# Side-chain edits in a minibinder against a DUF7344 domain-containing protein

The target is a DUF7344 domain-containing protein from Halobacteria.

Target sequence: MCELQSVFRALADTRRRAALSCLQKHQTVFLPDLAEHVAEQERGTDVTTISEEWVRDVYFSLYHKHVPRLEEANLVQYEQSDDVVVKTDRVGEALMEVREAVDSLRQTS

Starting binder sequence: MTVKELKKHFPEAIKFYRENGMSEEEIEKLLDRVAKEALKNEKKGYDPIKFSEGLFEYLIQEYELENQ

Predicted starting complex, target first:
């Protein structure tokens, strides 16, 4: 199976891309903190103005759906004992490859 | 990889774009760009059919998210 194909599938979600963007900056993030960063990006405001319910919903979607999908694509590793998400060395290259392919398709002459 | 090969292998992607208002000319241009990108990435070792499959899945999901 082509590895890049798996990455395209993993990145076909705005919340998963927001999570990886955070991990590019921080490399290792507690999952509750990752949820706060993602919520801030989605709402375009500081987490102190975002409802606790929204952040909790983000956290559970990351835990049950998005982190497992990123782990399957070998983009993150989840350490359940500390509730920590760690980016792999592959993330930077994979994001660049996807961005280049998509940007190439969107450039019109 | 060619536009003709993409049409053969990915009729469901073409159907999606047609149903969402792309003209046949616009679809042809999109397929040409996908074929070129698949060839570029074949040089990196990626199978052009599997590459195109993943790229169409990504693009279709992006379209659906933008139109919600």
């Amino acid at each position: 199976m082509c590895e890049l194909q798996s990455v395209f599938r993993a990145l076909a979600d705005t919340r998963r891309r927001a999570a990886l963007s955070c991990l590019q900056k921080h490399q290792t993030v507690f999952l509750p903190d990752l949820a706060e960063h993602v919520a801030e990006q989605e709402r375009g405001t500081d987490v102190t103005t975002i409802s606790e319910e929204w952040v909790r919903d983000v956290y559970f979607s990351l835990y049950h759906k998005h982190v497992p999908r990123l782990e399957e694509a070998n983009l993150v590793q989840y350490e359940q004992s500390d509730d920590v998400v760690v980016k792999t060395d592959r993330v930077g290259e994979a994001l660049m490859e996807v961005r280049e392919a998509v940007d190439s398709l969107r450039q019109t002459s | 990889m060619t536009v003709k090969e993409l049409k053969k292998h990915f009729p469901e992607a073409i159907k999606f774009y047609r149903e969402n208002g792309m003209s046949e000319e616009e679809i042809e241009k999109l397929l040409d760009r996908v074929a070129k990108e698949a060839l570029k990435n074949e040089k990196k070792g990626y199978d052009p059919i599997k590459f195109s499959e993943g790229l169409f899945e990504y693009l279709i999901q992006e379209y659906e998210l933008e139109n919600q």

All structures and binding effects described here are computed predictions, not experimental measurements.

## 1. Y58->F and Q61->N

The binder with Y58->F and Q61->N is predicted to be a weaker hit than its parent, the starting design. On the parent's fourth helix, Y58 rests against target F8, L11, V98 and V102, while Q61 meets target A12. The edits remove the tyrosine hydroxyl and shorten the amide side chain, and the design has no reliable placement on the target. Either change could be responsible, and the parent is kept.

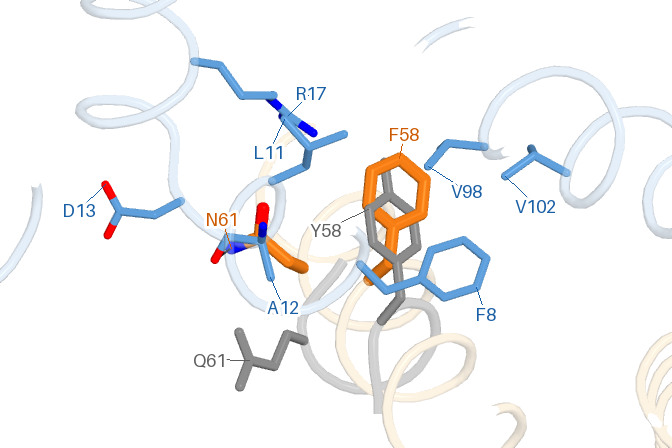
Y58->F and Q61->N near target F8, L11, A12, V98 and V102, with old side chains in gray, new ones in orange and target residues in blue. Each close-up shows one of several predicted models, with close polar atoms joined by dashes; the text goes by what most predictions agree on, which may be fewer bonds.

## 2. H9->E, R33->A, Y46->E and Q61->V

With H9->E, R33->A, Y46->E and Q61->V, the complex is predicted to form more readily. In the binder's loop, Y46 touches target L4 and hydrogen-bonds to target E97; E46 instead contacts target M1, C2 and L4 and hydrogen-bonds to the L4 backbone. A carboxylate plausibly suits this site because backbone amides lie exposed at the start of a helix.

Binder V61 keeps target A12 and adds target R17, which binder Y58 now reaches too. On helix 3, binder A33 retains contact with target L105 but loses the arginine's hydrogen bond to the target S104 backbone. Binder position 9, on helix 1, makes no lasting contact before or after. No single edit can be credited, and all four pass into the new parent.

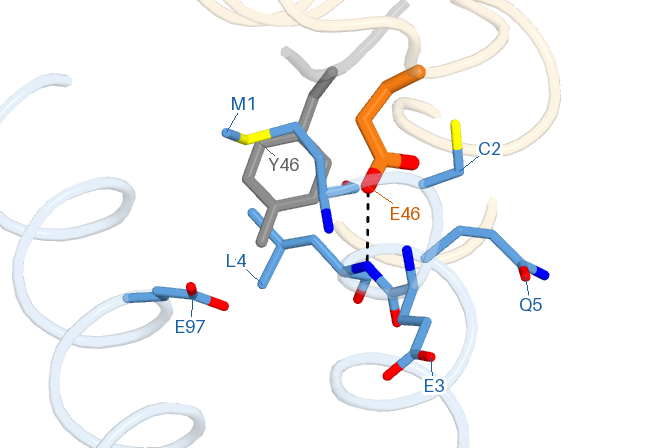
Y46->E beside target M1, C2, E3, L4, Q5 and E97.

## 3. E46->T and L59->Y

E46->T and L59->Y are expected to lower affinity sharply. Threonine may be too short to reproduce the bond between binder E46 and the target L4 backbone, while tyrosine may crowd the place where binder L59 meets target L105. The design yields no dependable bound structure to distinguish these possibilities, and neither edit is retained.

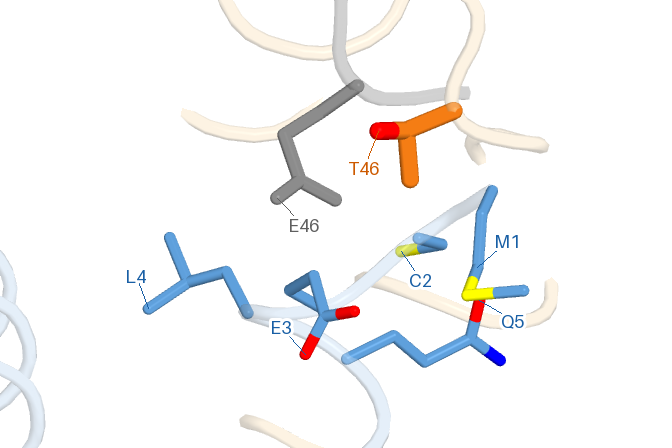
E46->T beside target M1, C2, E3, L4 and Q5.

## 4. E37->M and E62->W

Given E37->M and E62->W, binding is expected to be greatly diminished. In the parent, E37 on helix 3 lies against target A101 and L105 and hydrogen-bonds to target S104, while E62 on helix 4 forms a salt bridge with target R17. The new contacts are uncertain, but larger, mostly nonpolar side chains probably sacrifice these polar interactions. The parent stands.

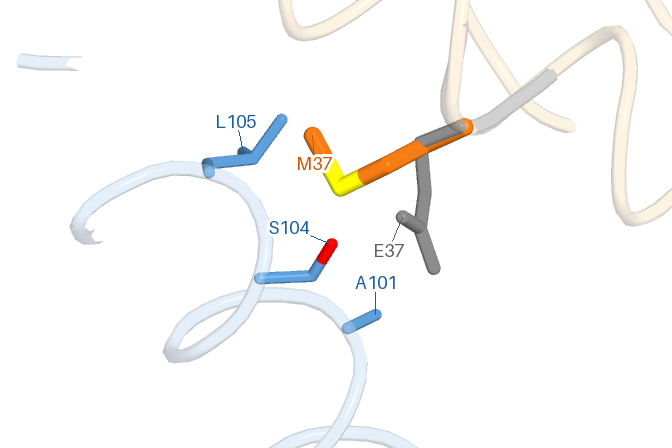
E37->M, superposed on the parent's pose, with target A101, S104 and L105.

## 5. E37->D, E53->Q, E57->H and L65->V

With E37->D, E53->Q, E57->H and L65->V, predicted binding goes down steeply. Binder E53 and E57 both form salt bridges with target R9 in the parent, and their replacements remove that negative charge. The other edits shorten the side chains reaching target S104 and T14. Lost charge pairing is a plausible cause, but it is not isolated and the bound arrangement is unresolved. The design is discarded.

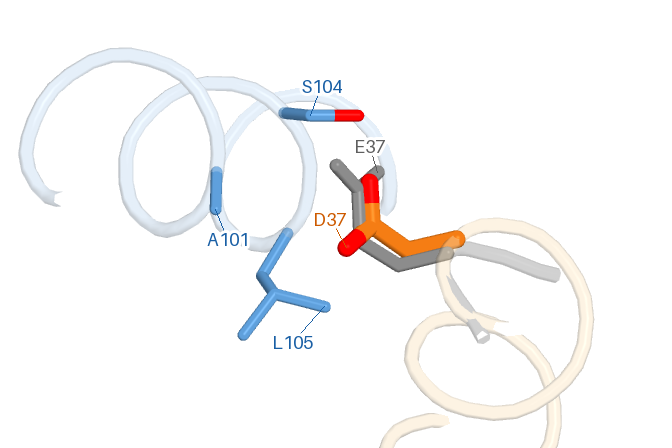
E37->D, overlaid on the parent's pose, with target A101, S104 and L105.

## 6. E62->Q and E66->Y

For E62->Q and E66->Y, modelled binding is much lower. Near the end of the parent's fourth helix, E62 pairs with target R17 and E66 grazes target R106. Glutamine preserves the shape of glutamate without its charge, so the result suggests that this arginine-bearing surface prefers acidic partners, although the tyrosine's bulk may also matter. No clear binding mode emerges, and the parent remains.

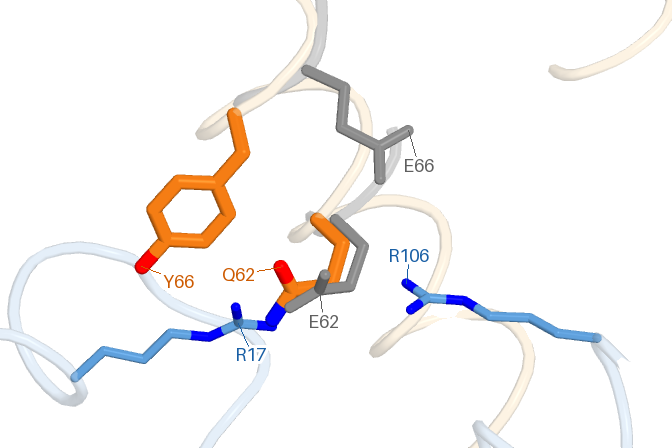
E62->Q and E66->Y, superposed on the parent's pose, with target R17 and R106.

## 7. I14->V, E46->Y, S52->A and V61->E

The binder with I14->V, E46->Y, S52->A and V61->E is predicted to be a far weaker hit than the parent. Binder position 46 reverts to its starting tyrosine, giving up the glutamate that bonds to the target L4 backbone, and a charge replaces the valine against target A12 and R17. Binder I14 and S52 make no consistent target contact but could influence the fold. Without a trustworthy complex the cause remains open, and all four edits are dropped.

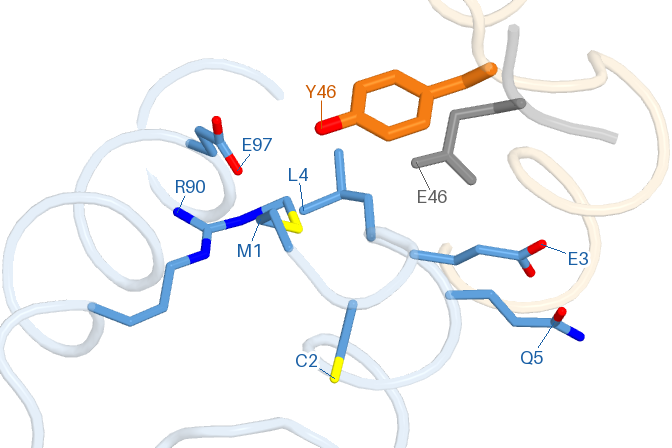
E46->Y with target M1 through Q5, R90 and E97.

## 8. G54->L and L55->M

With G54->L and L55->M, the complex is predicted to form much less readily. On the parent's fourth helix, G54 lightly brushes target Q5, F8 and R9, while L55 contacts target F8 and L105. Leucine may be too large for the space beside the glycine, or flexible methionine may fit the neighbouring hydrophobic surface less well. The design cannot be placed with confidence and is set aside.

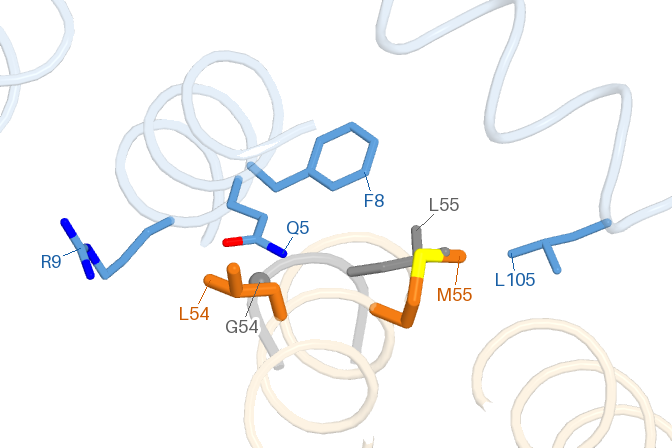
G54->L and L55->M near target Q5, F8, R9 and L105.

## 9. F51->W and L59->I

F51->W and L59->I are expected to reduce affinity substantially. Binder F51 lies against target L4 and F8, and binder L59 against target L105. Both replacements remain hydrophobic, which suggests that shape matters: tryptophan is broader, and isoleucine branches closer to the helix backbone. No reliable structure confirms either explanation, and the parent is unchanged.

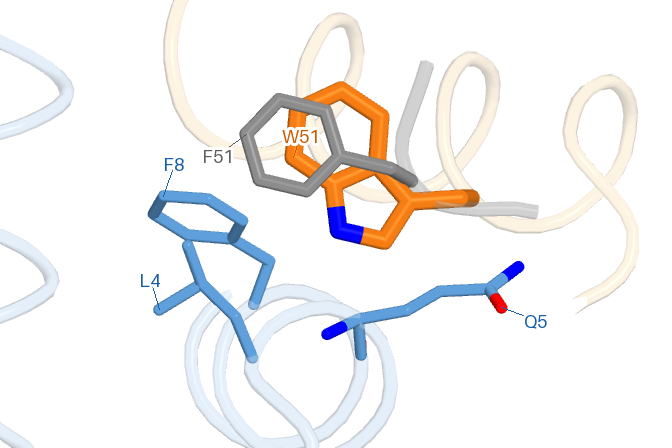
F51->W beside target L4, Q5 and F8.

## 10. K44->Q and E57->K

Given K44->Q and E57->K, the model expects severely diminished binding. In the parent, K44 on helix 3 touches target M1, and E57 forms a salt bridge with target R9. Lysine at binder position 57 probably turns that attraction into repulsion, though the new geometry is uncertain and the other edit may contribute. Neither is carried forward.

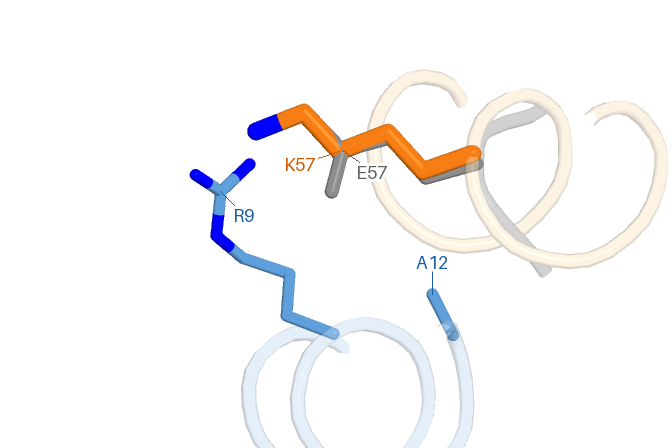
E57->K, overlaid on the parent's pose, with target R9 and A12.

## 11. G54->A

With G54->A, predicted binding goes up. Where glycine only skims target Q5, F8 and R9, alanine settles against Q5 and R9. Elsewhere, binder E46 gains a hydrogen bond to the target Q5 backbone while losing its packing against target L4, and binder L65 reaches target R17.

Here the gain belongs to one edit. The methyl group probably fills a small gap, and alanine may also steady the helix. Comparison with design 8 suggests limited room, although the leucine there comes with a second edit. This design becomes the parent.

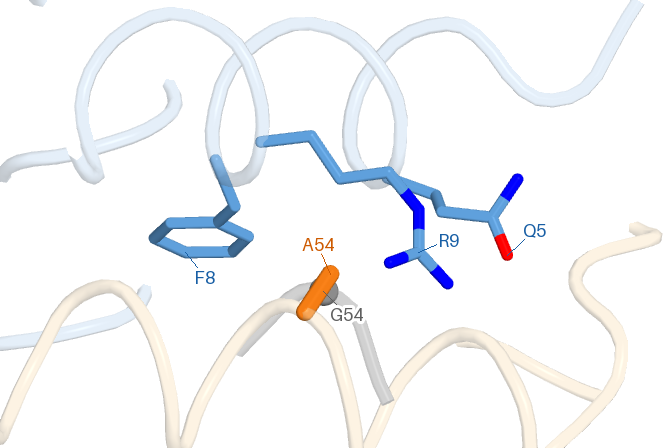
G54->A beside target Q5, F8 and R9.

## 12. N41->Q and E64->K

For N41->Q and E64->K, computed binding is higher. Binder position 41, on helix 3, makes only marginal contact with target L4 as either amide, and position 64, on helix 4, has no persistent target contact with either charge. Binder L65 loses its contact with target R17. These contacts do not explain the improvement. Both edits enter the new parent.

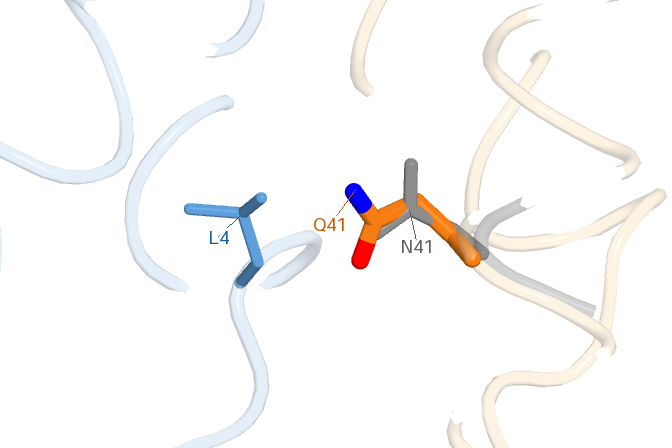
N41->Q near target L4.

## 13. K40->R, F51->Y, Y58->E and E62->D

The binder with K40->R, F51->Y, Y58->E and E62->D is a much weaker predicted hit than the parent. Glutamate replaces the ring lying against target F8, L11, V98 and V102, where burying a charge is likely to be costly. The other edits alter the lysine bonded to target S104, add a hydroxyl near target L4, Q5 and F8, and shorten the acid bridging target R17 and R106. With no settled complex, their contributions cannot be separated. The parent is retained.

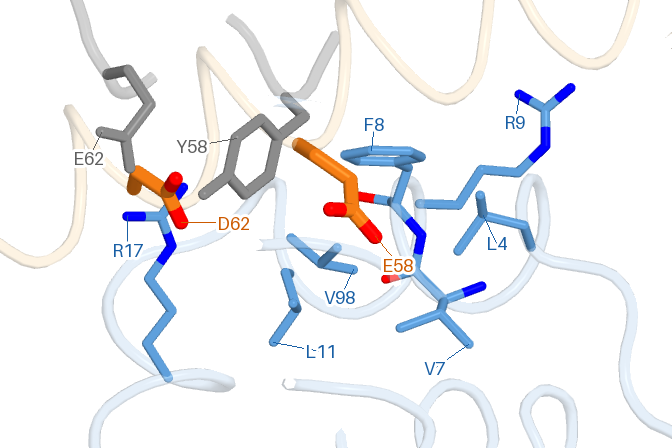
Y58->E and E62->D, superposed on the parent's pose, with target residues including F8, L11, R17 and V98.

## 14. F51->Q and Y58->M

With F51->Q and Y58->M, the complex is expected to form far less readily. The edits remove the rings of binder F51, against target L4, Q5 and F8, and binder Y58, against target F8, L11, V98 and V102. Polar glutamine and slender methionine probably cover this largely hydrophobic surface poorly, although their contacts cannot be assigned. The design is not adopted.

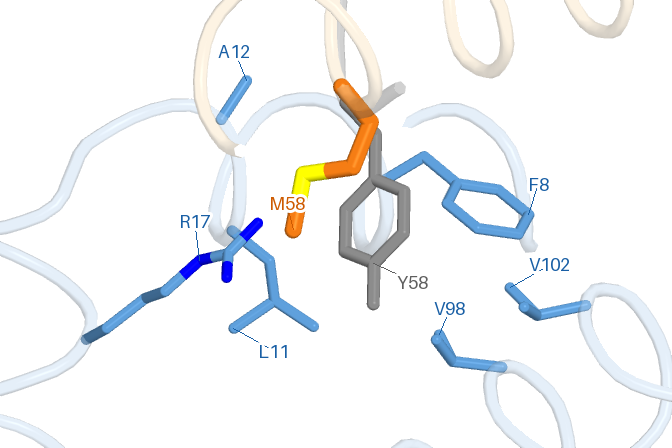
Y58->M, overlaid on the parent's pose, with target F8, L11, A12, R17, V98 and V102.

## 15. A33->G and L65->V

A33->G and L65->V are expected to leave affinity roughly intact. Binder A33 rests on target L105, whereas glycine only grazes target L105 and T108. Likewise, the contact of binder L65 with target T14 gives way to glancing contacts with target T14 and R17, while binder V61 gains contact with R17. Both positions appear tolerant, which makes L65->V a less likely cause of the loss in design 5. The parent stays.

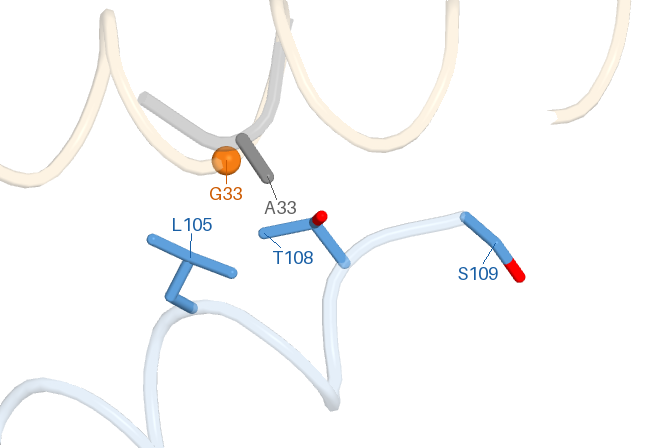
A33->G near target L105, T108 and S109.

## 16. E37->D and E66->P

Given E37->D and E66->P, modelled binding is markedly diminished. Binder E37 touches target A101 and hydrogen-bonds to target S104, which aspartate may be too short to reach. Proline removes the charge that pairs binder E66 with target R106 and may distort the end of helix 4. E37->D also appears in design 5, but never alone, and neither design has a dependable placement. Both edits are rejected.

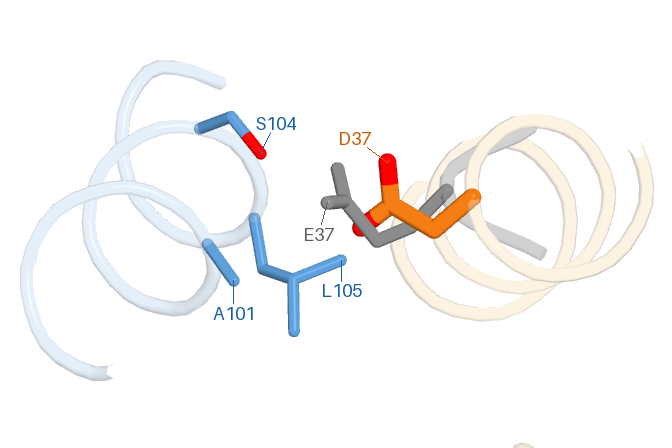
E37->D beside target A101, S104 and L105.

## 17. V34->E and L55->Q

With V34->E and L55->Q, predicted binding falls sharply. In the parent, V34 on helix 3 lightly touches target L105, and L55 lies against target F8 and L105. Charged and polar replacements probably suit this nonpolar surface poorly and might also disturb packing between the binder's helices. No convincing bound structure results, and the parent is kept.

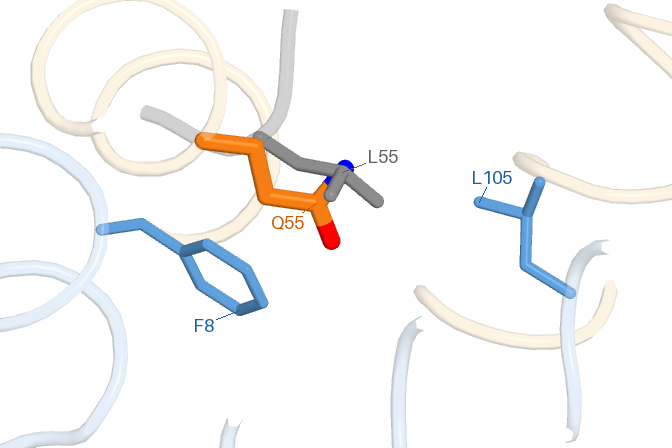
L55->Q, superposed on the parent's pose, with target F8 and L105.

## The best design and the target's preferences

Design 12 is the best overall, carrying H9->E, R33->A, N41->Q, Y46->E, G54->A, Q61->V and E64->K. Its interface is modelled with confidence, and its predicted binding is far better than that of the starting design.

Final binder sequence: MTVKELKKEFPEAIKFYRENGMSEEEIEKLLDAVAKEALKQEKKGEDPIKFSEALFEYLIVEYKLENQ

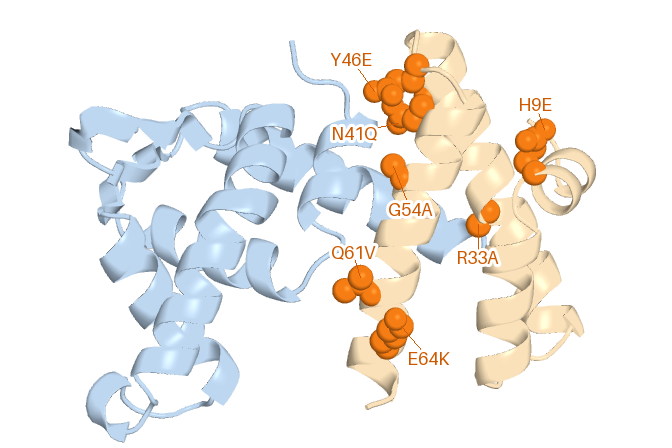
The whole final complex, with the target in pale blue, the binder in pale orange and side chains that differ from the start as orange spheres.

The predictions favor an interface carried mainly by the binder's fourth helix. At its hydrophobic centre, binder F51, L55 and Y58 surround target F8 and extend to target L4, L11, V98, V102 and L105. Alanine is preferred to glycine at binder position 54, the only improvement traced to a single edit, and a compact valine at 61 is accommodated against target A12.

Around this centre, the predictions favor glutamates: binder E53 and E57 opposite target R9, binder E62 between target R17 and R106, and binder E66 beside target R106. From helix 3, binder E37 and K40 hydrogen-bond to target S104. In the loop, binder E46 bonds to the target L4 backbone despite the nearby negative charge of target E3. Binder positions 33 and 65 tolerate smaller side chains.

The predictions disfavor designs that neutralize, reverse or shorten the interface glutamates, put polar groups into the hydrophobic centre, replace its aromatic residues, or add much bulk at binder positions 51, 54 or 59. Because each of these losses comes from combined edits, the evidence for the overall pattern is firmer than that against any one substitution.